# Shaping a minibinder to the helical surface of FlgN

The bacterial flagellar biosynthesis protein FlgN presents a long, chemically mixed binding site. Its helices expose patches of leucine, isoleucine and phenylalanine, interspersed with amides and with charges of both signs. A partner must cover the nonpolar patches without stranding the polar groups between them. All structures and outcomes described here are computed, so even the most plausible effect on binding is a prediction and has not been measured.

The target sequence is: MDRFIQELIDLIKEEEKVLSAFLNLLNLQKQYLLADEIEQFQSTTQRQDELVNEIKKLENKRIDKVREFASTEGLRDDEITLTHLIEVTLGDVSEELQTMKNNLSKLVEKIHRANRVNEMLIKRSLNFIQKSIDWMIDSSDFTSLYDPNGNTTRQTGTNVIVNKVL

The starting design, a 75-residue minibinder, is: MSKEIAKNAKTLVEALLENSENYLEVAKAVAIVYRALFGQYGDAAKIYEEEAKRFIEVLKKLIELLEKLIKEENL

The predicted pose of the binder on its target:
């Protein structure tokens, strides 16, 4: 029990660090989107992918730890949660687990909110691109570029594109 | 209007797609962490995951359209 709980605490601390780095990257991406610095925004995607892979590795380690402990105790994996461990532990260990649960929940909520802001900024940029595409499709200049001889197979997909993107 | 406008738009949409795909993977990882630690896969997280998947589909279709516009301009 005590060794398992300490190993779990150590893994959760590592996950918090990686999730915090991911939140910081989302906030940096927000600044690039606000400033229309698309090349700088794009340059963050490799670091973002590295953080995703780190989170996945830590999750696998945690899942393996929980399975080992559950097997030893004759429990199901889904019975061993942080909430359960808080309830069955006492004193400083229970308080530390409670603090970790609160910090992780707040961090994940901050990550969700930061991503929602970035999606809103991305959707705003896409809406502008979509209007530019609509103008190109409805323009006789676009038709002339395709077929200078006046072939009239003009597409009327303006409303379809707008509905699908927005 | 030119193929440069369409190419610039495609580059932007590709960058947005990469970001959305990476966040979808983090959202999945975070939801698994939530279930394992708290015993619950949150309904809000699952709804967000499905919304992200639909948004990714739309971005892929927009890339296909932009590729067609660029190809026809090159001809």
């Amino acid at each position: 029990m005590d060794r398992f709980i300490q190993e779990l605490i150590d893994l959760i601390k590592e996950e918090e660090k990686v999730l915090s780095a991911f939140l910081n990257l989302l906030n940096l991406q927000k600044q690039y989107l606000l400033a229309d610095e698309i090349e700088q925004f794009q340059s963050t995607t490799q670091r973002q992918d590295e953080l995703v892979n780190e989170i996945k590795k830590l999750e696998n380690k945690r899942i393996d730890k929980v399975r080992e402990f559950a097997s030893t105790e004759g429990l199901r994996d889904d019975e061993i949660t942080l909430t359960h461990l808080i309830e069955v532990t006492l004193g400083d260990v229970s308080e530390e687990l409670q603090t970790m649960k609160n910090n992780l929940s707040k961090l994940v909520e901050k990550i969700h909110r930061a991503n929602r802001v970035n999606e809103m900024l991305i959707k705003r940029s896409l809406n502008f691109i979509q209007k530019s595409i609509d103008w190109m499709i409805d323009s006789s200049d676009f038709t002339s570029l395709y077929d200078p001889n006046g072939n009239t197979t003009r597409q009327t997909g303006t409303n379809v594109i707008v509905n699908k993107v927005l | 209007m030119s193929k440069e406008i369409a190419k610039n738009a495609k580059t932007l949409v590709e960058a947005l797609l990469e970001n959305s795909e990476n966040y979808l993977e983090v959202a999945k990882a975070v939801a698994i962490v939530y279930r394992a630690l708290f015993g619950q896969y949150g309904d809000a997280a699952k709804i967000y995951e499905e919304e992200a998947k639909r948004f990714i589909e739309v971005l892929k279709k927009l890339i296909e359209l932009l590729e067609k516009l660029i190809k026809e301009e090159n001809l």

The binder lays two helices against the target. The first runs past target I38, F41 and Q48 toward L82, and the second returns along target I122, L126 and I133. Each design is made from, and compared with, the best one so far, called the reference.

## N19→D and Y34→R

Introducing N19→D and Y34→R into the binder decreases its predicted affinity for the target. In the first helix, N19 hydrogen-bonds to target Q29 and Q48 and rests against F41, whereas Y34 only grazes target S105 and V108. Aspartate would replace a donor with a partly buried charge, but the mutant cannot be placed reliably, and either mutation could be responsible.

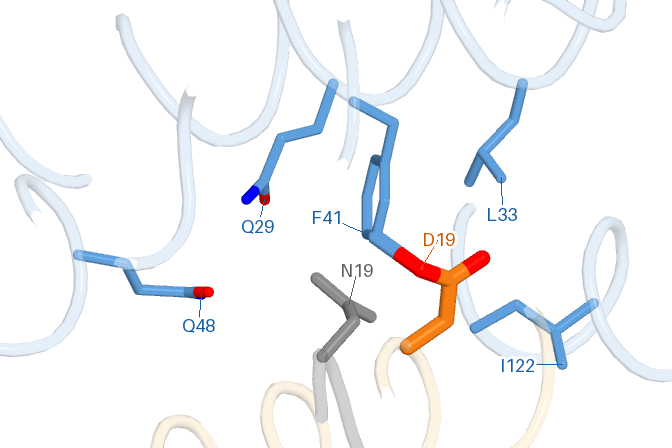
The N19→D site with target Q29, F41 and Q48, showing the old side chain in gray, the new one in orange and target residues in blue. In every panel, a dashed line is a polar contact in that particular model; a bond that most other predictions lack is treated as absent in the text.

## L12→F

Against the reference, L12→F is predicted to make a better binder. Leucine at this first-helix position touches target I38 and I129. Phenylalanine keeps both and also reaches F41 and S125, suggesting that the ring fills a largely nonpolar space more completely. Elsewhere, binder K61 comes against target I161. This design becomes the reference.

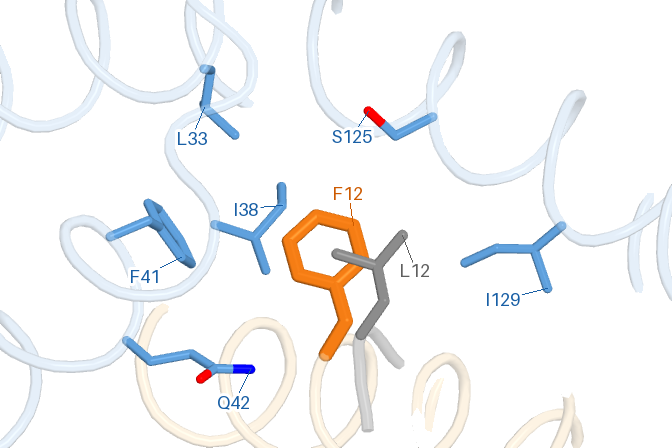
L12→F with target I38, F41, S125 and I129.

## E51→R

If E51→R is introduced, binding is expected to improve. This second-helix mutation exchanges a salt bridge with target R116 for a positive charge close to both R116 and K123, while binder L65 loses contact with target T158. The contacts do not explain the gain. R51 is carried forward in the new reference.

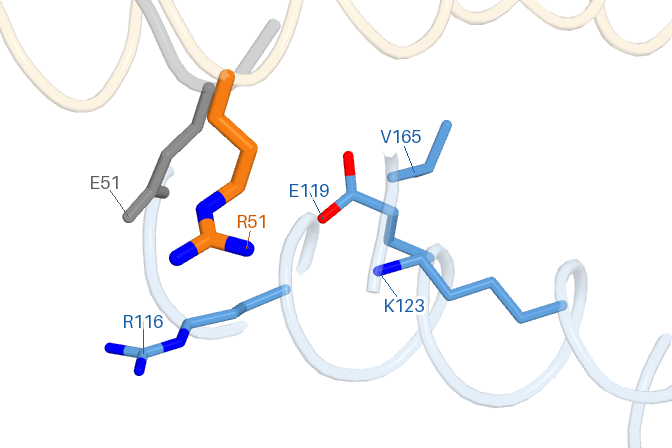
E51→R with target R116, E119 and K123.

## Y48→W

Given Y48→W, the variant is expected to fall short of the reference. Either ring lies against target H112 from the second helix. With tryptophan, however, binder Y23 no longer packs on H112, binder E18 loses its hydrogen bond to target T45, and binder F55 leaves target E119. The larger ring may shift the binder without gaining anything in return.

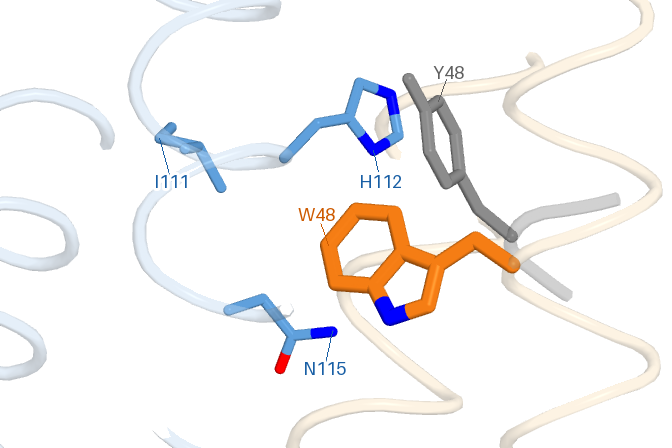
Y48→W with target I111, H112 and N115.

## F12→M and E73→R

Introducing F12→M and E73→R lowers the predicted affinity. Methionine retains target I38, S125 and I129 but, like the original leucine, misses F41. At the end of the second helix, E73 lies against target F142, whereas arginine only brushes M136 and S139. The loss fits a preference for a ring at position 12, although the two effects cannot be separated.

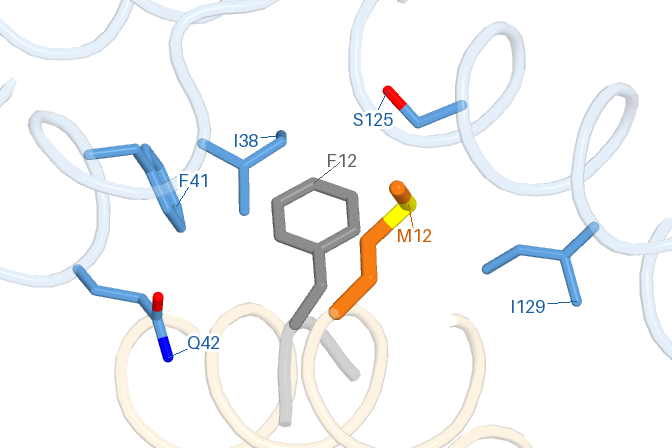
F12→M with target I38, F41, S125 and I129.

## Y48→E and V58→L

Against the reference, Y48→E with V58→L leaves predicted binding about the same. Glutamate stays against target H112 and adds a salt bridge to R116. Farther along the second helix, leucine gives up the contacts that valine makes with target I161 and V165. The E18 hydrogen bond and Y23 packing of the binder are again lost. Gains and losses may cancel, and the reference stands.

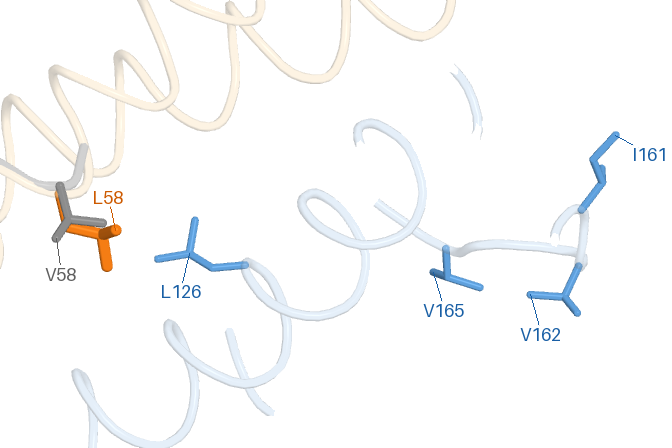
V58→L with target I161, V162 and V165.

## F55→L and V58→G

If F55→L and V58→G are introduced, binding is expected to weaken. Binder F55 spreads over target E119, I122, K123, L126 and V165, of which leucine keeps only I122 and V165. Glycine loses target I161 and scarcely meets V165. Both mutations remove nonpolar surface, and glycine also tends to destabilize helices, so the cost could arise in several ways.

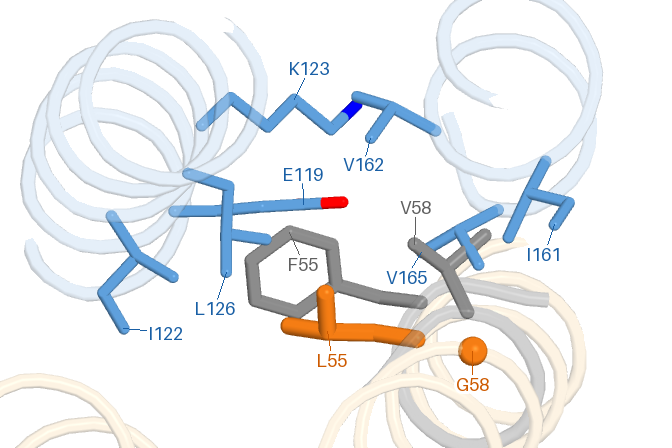
F55→L and V58→G with target I122, L126, I161 and V165.

## E25→V

Given E25→V, the variant is expected to bind less well than the reference. Both side chains reach from the first helix to lie against target V52 and K56, but only glutamate forms a salt bridge with the lysine. Losing that charge pair is the likeliest cause, and a new contact between binder A6 and target M136 does not make up for it.

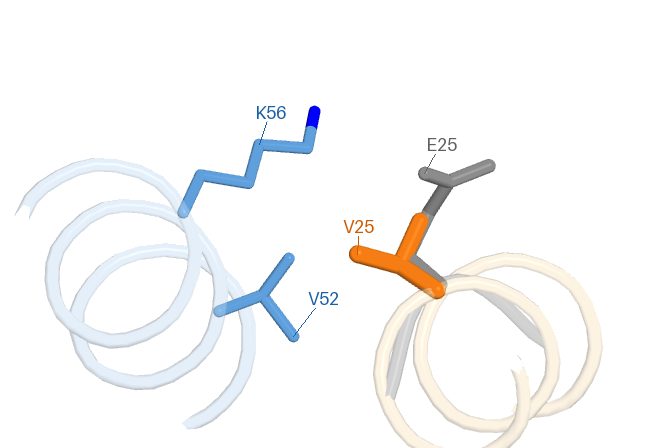
E25→V with target V52 and K56.

## Y23→F

Introducing Y23→F sharply decreases the predicted affinity. In the middle of the first helix, Y23 lies against target H112 and N115 and hydrogen-bonds to the histidine. Phenylalanine lacks only the hydroxyl, yet the model finds no dependable binding position for the mutant. This suggests that the hydroxyl helps anchor the binder.

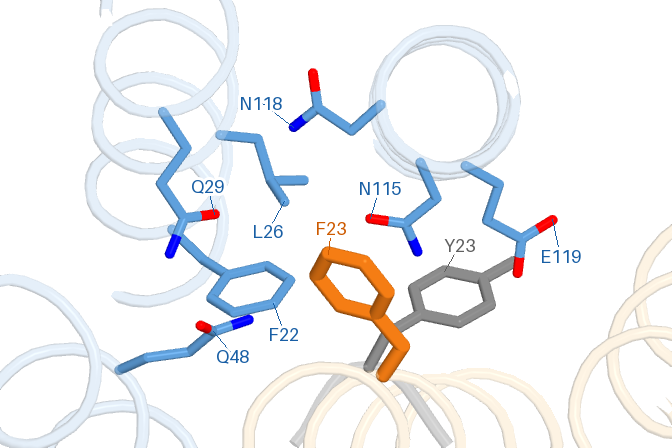
Y23→F with target F22, L26, Q48 and N115.

## L37→E

Against the reference, L37→E is predicted to strengthen binding. At the end of the first helix, leucine rests on target L82 and makes a backbone hydrogen bond with T83. Glutamate lies against both T81 and L82 and hydrogen-bonds to the L82 backbone instead. A side chain with a nonpolar stem and a polar tip plausibly suits this edge of the site. The design becomes the reference.

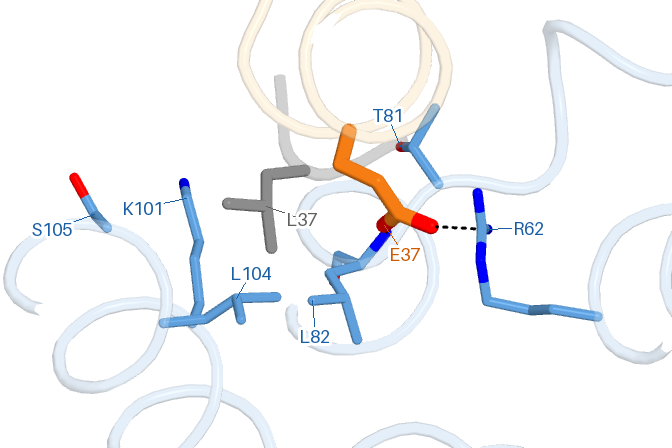
L37→E with target T81, L82 and K101.

## L66→T

If L66→T is introduced, binding is expected to weaken greatly. Late in the second helix, L66 makes a nonpolar contact with target I133. Threonine is shorter, more polar and less favorable in a helix, so it could harm that contact or the binder's fold. The modelled complex is too uncertain to distinguish these explanations.

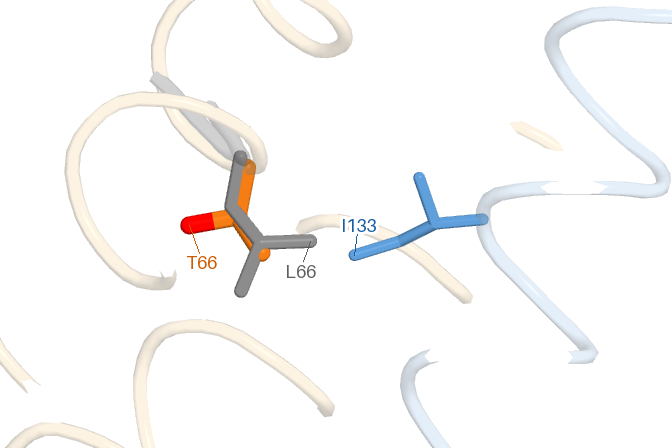
L66→T with target I133.

## V33→A

Given V33→A, the variant is expected to roughly equal the reference. Valine, late in the first helix, leans on target R62, while alanine only skims E59 and R62. Binder V30 also loses contact with target L19. These contacts appear to contribute little, and the reference keeps V33.

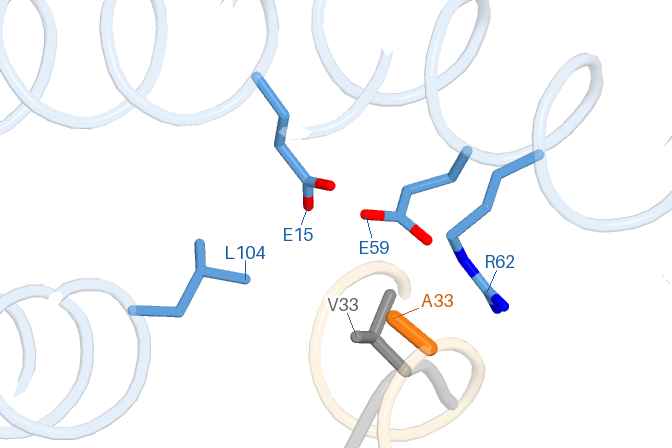
V33→A with target E15, E59, R62 and L104.

## L69→E and E72→K

Introducing L69→E and E72→K greatly reduces the predicted affinity. Near the end of the second helix, L69 sits against target M136, a contact that glutamate abandons. E72 has no consistent partner, and lysine only grazes target D141. Placing a charge on a nonpolar face is a plausible cause, though neither mutation is tested alone.

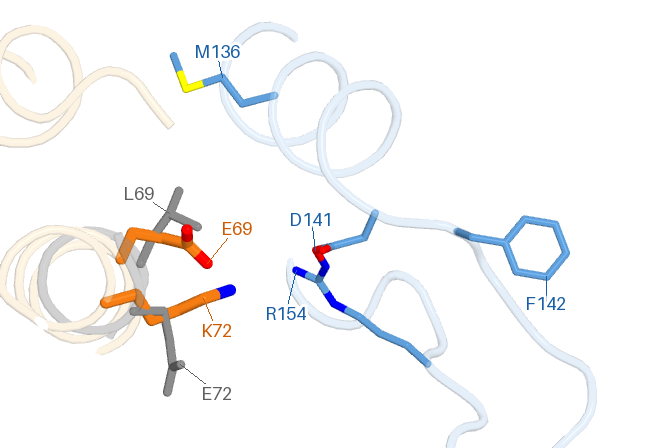
L69→E and E72→K with target M136, D141 and F142.

## F38→M

Against the reference, F38→M leaves predicted binding essentially unchanged. From the loop between the binder's helices, phenylalanine touches target K101, and methionine touches both K101 and S105. The aromatic ring seems dispensable here, but its replacement brings no advantage and is not kept.

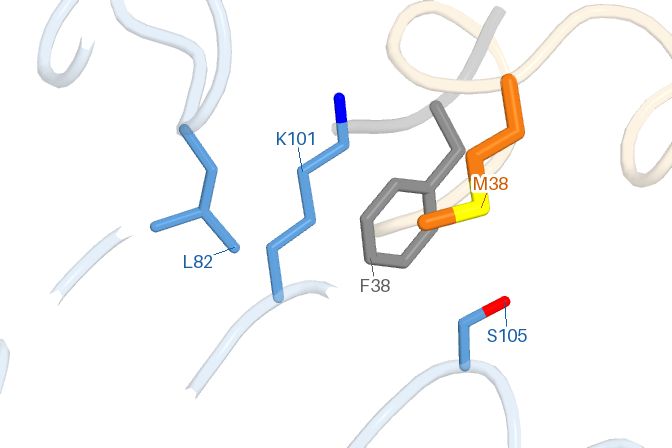
F38→M with target L82, K101 and S105.

## A15→P

If A15→P is introduced, binding is expected to become much weaker. Alanine fits against target F41 and Q42, whereas proline retains only Q42. Proline also lacks the backbone hydrogen needed within a helix and probably distorts the first one. New contacts between binder Y34 and target S105 do not compensate.

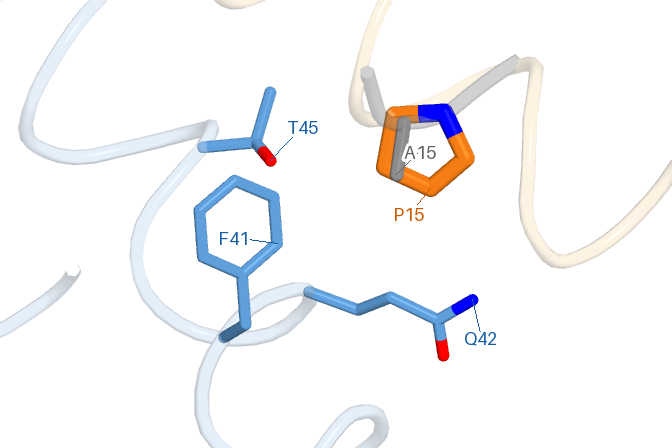
A15→P with target F41, Q42 and T45.

## Y23→N

Given Y23→N, the variant is expected to fall far short of the reference. Asparagine hydrogen-bonds to target Q48 and N115 but loses H112 entirely. Binder E18 and N22 also lose their hydrogen bonds to target T45 and Q48, respectively. Taken with Y23→F, this suggests that neither a ring nor a polar group suffices alone, and that tyrosine succeeds by carrying its hydroxyl out to H112.

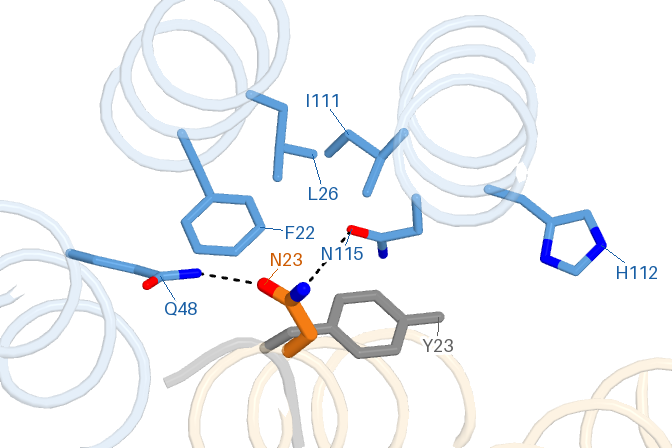
Y23→N with target Q48, H112 and N115.

## R51→H

Introducing R51→H decreases the predicted affinity by a large margin. Histidine removes the close approach of like charges at target R116, packs against that residue, and hydrogen-bonds to both R116 and E119. As with glutamate at this position, seemingly better local chemistry fares worse than arginine, and the contacts offer no explanation.

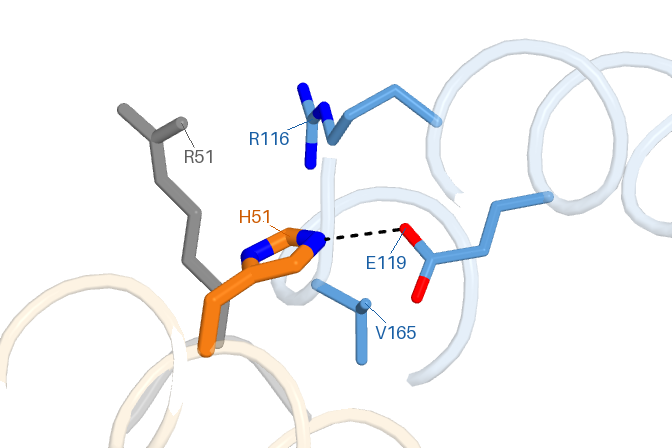
R51→H with target R116, E119 and V165.

## F38→E and F55→L

Against the reference, F38→E with F55→L is predicted to give a better binder. Glutamate in the loop leaves target K101 and finds no lasting partner. Leucine keeps target E119 and I122 but gives up K123, L126 and V165, while binder R51 now lies against target E119. The gain is not evident from these contacts and cannot be assigned to either mutation. It does show that L55, earlier paired with G58, can be accommodated. Both mutations are kept.

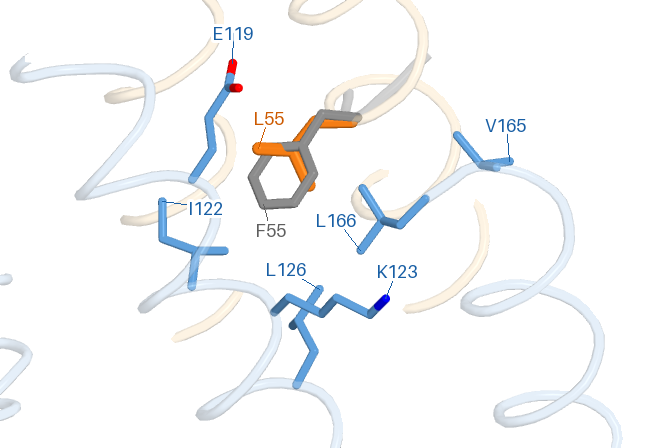
F55→L with target E119, I122, K123, L126 and V165.

## The resulting binder

The best design overall carries L12→F, L37→E, F38→E, E51→R and F55→L. It is predicted to bind far better than the starting design, with a confidently modelled interface in which binder E37 now hydrogen-bonds to target T83 and forms a salt bridge with K101.

Its sequence is: MSKEIAKNAKTFVEALLENSENYLEVAKAVAIVYRAEEGQYGDAAKIYEERAKRLIEVLKKLIELLEKLIKEENL

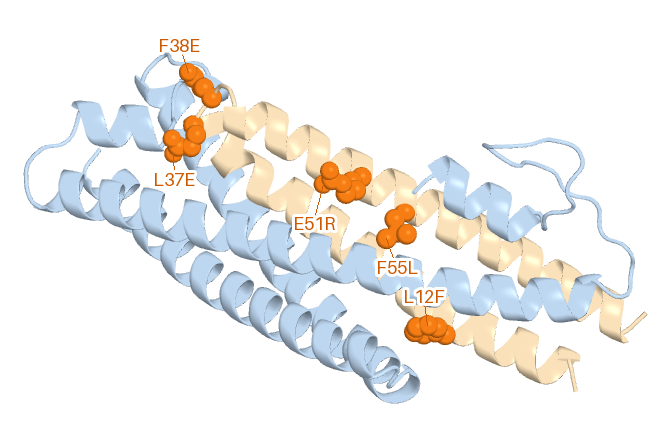
The final complex, with the target in pale blue, the binder in pale orange and side chains that differ from the start as orange spheres.

## What FlgN asks of a binder

Along the first helix, the predictions favor phenylalanine at position 12, against target I38, F41 and I129, and tyrosine at 23, hydrogen-bonded to target H112. They favor glutamate at 25, paired with target K56, and at 37, beside target T81 to T83. Binder N19, which bonds to target Q29 and Q48, is prudent to keep, although it is changed only alongside another mutation.

Along the second helix, they favor leucine at 66 against target I133 and, less certainly, leucine at 69 and valine at 58. Arginine is preferred to glutamate or histidine at 51, for reasons that remain unclear. Positions 33 and 38 appear tolerant, and leucine can serve at 55 in the company of E38.

The changes to avoid are proline at 15, tryptophan at 48, removal of the hydroxyl or ring at 23, loss of the charge at 25, and polar replacements for the leucines late in the second helix. Additional hydrogen bonds or salt bridges do not by themselves ensure stronger predicted binding.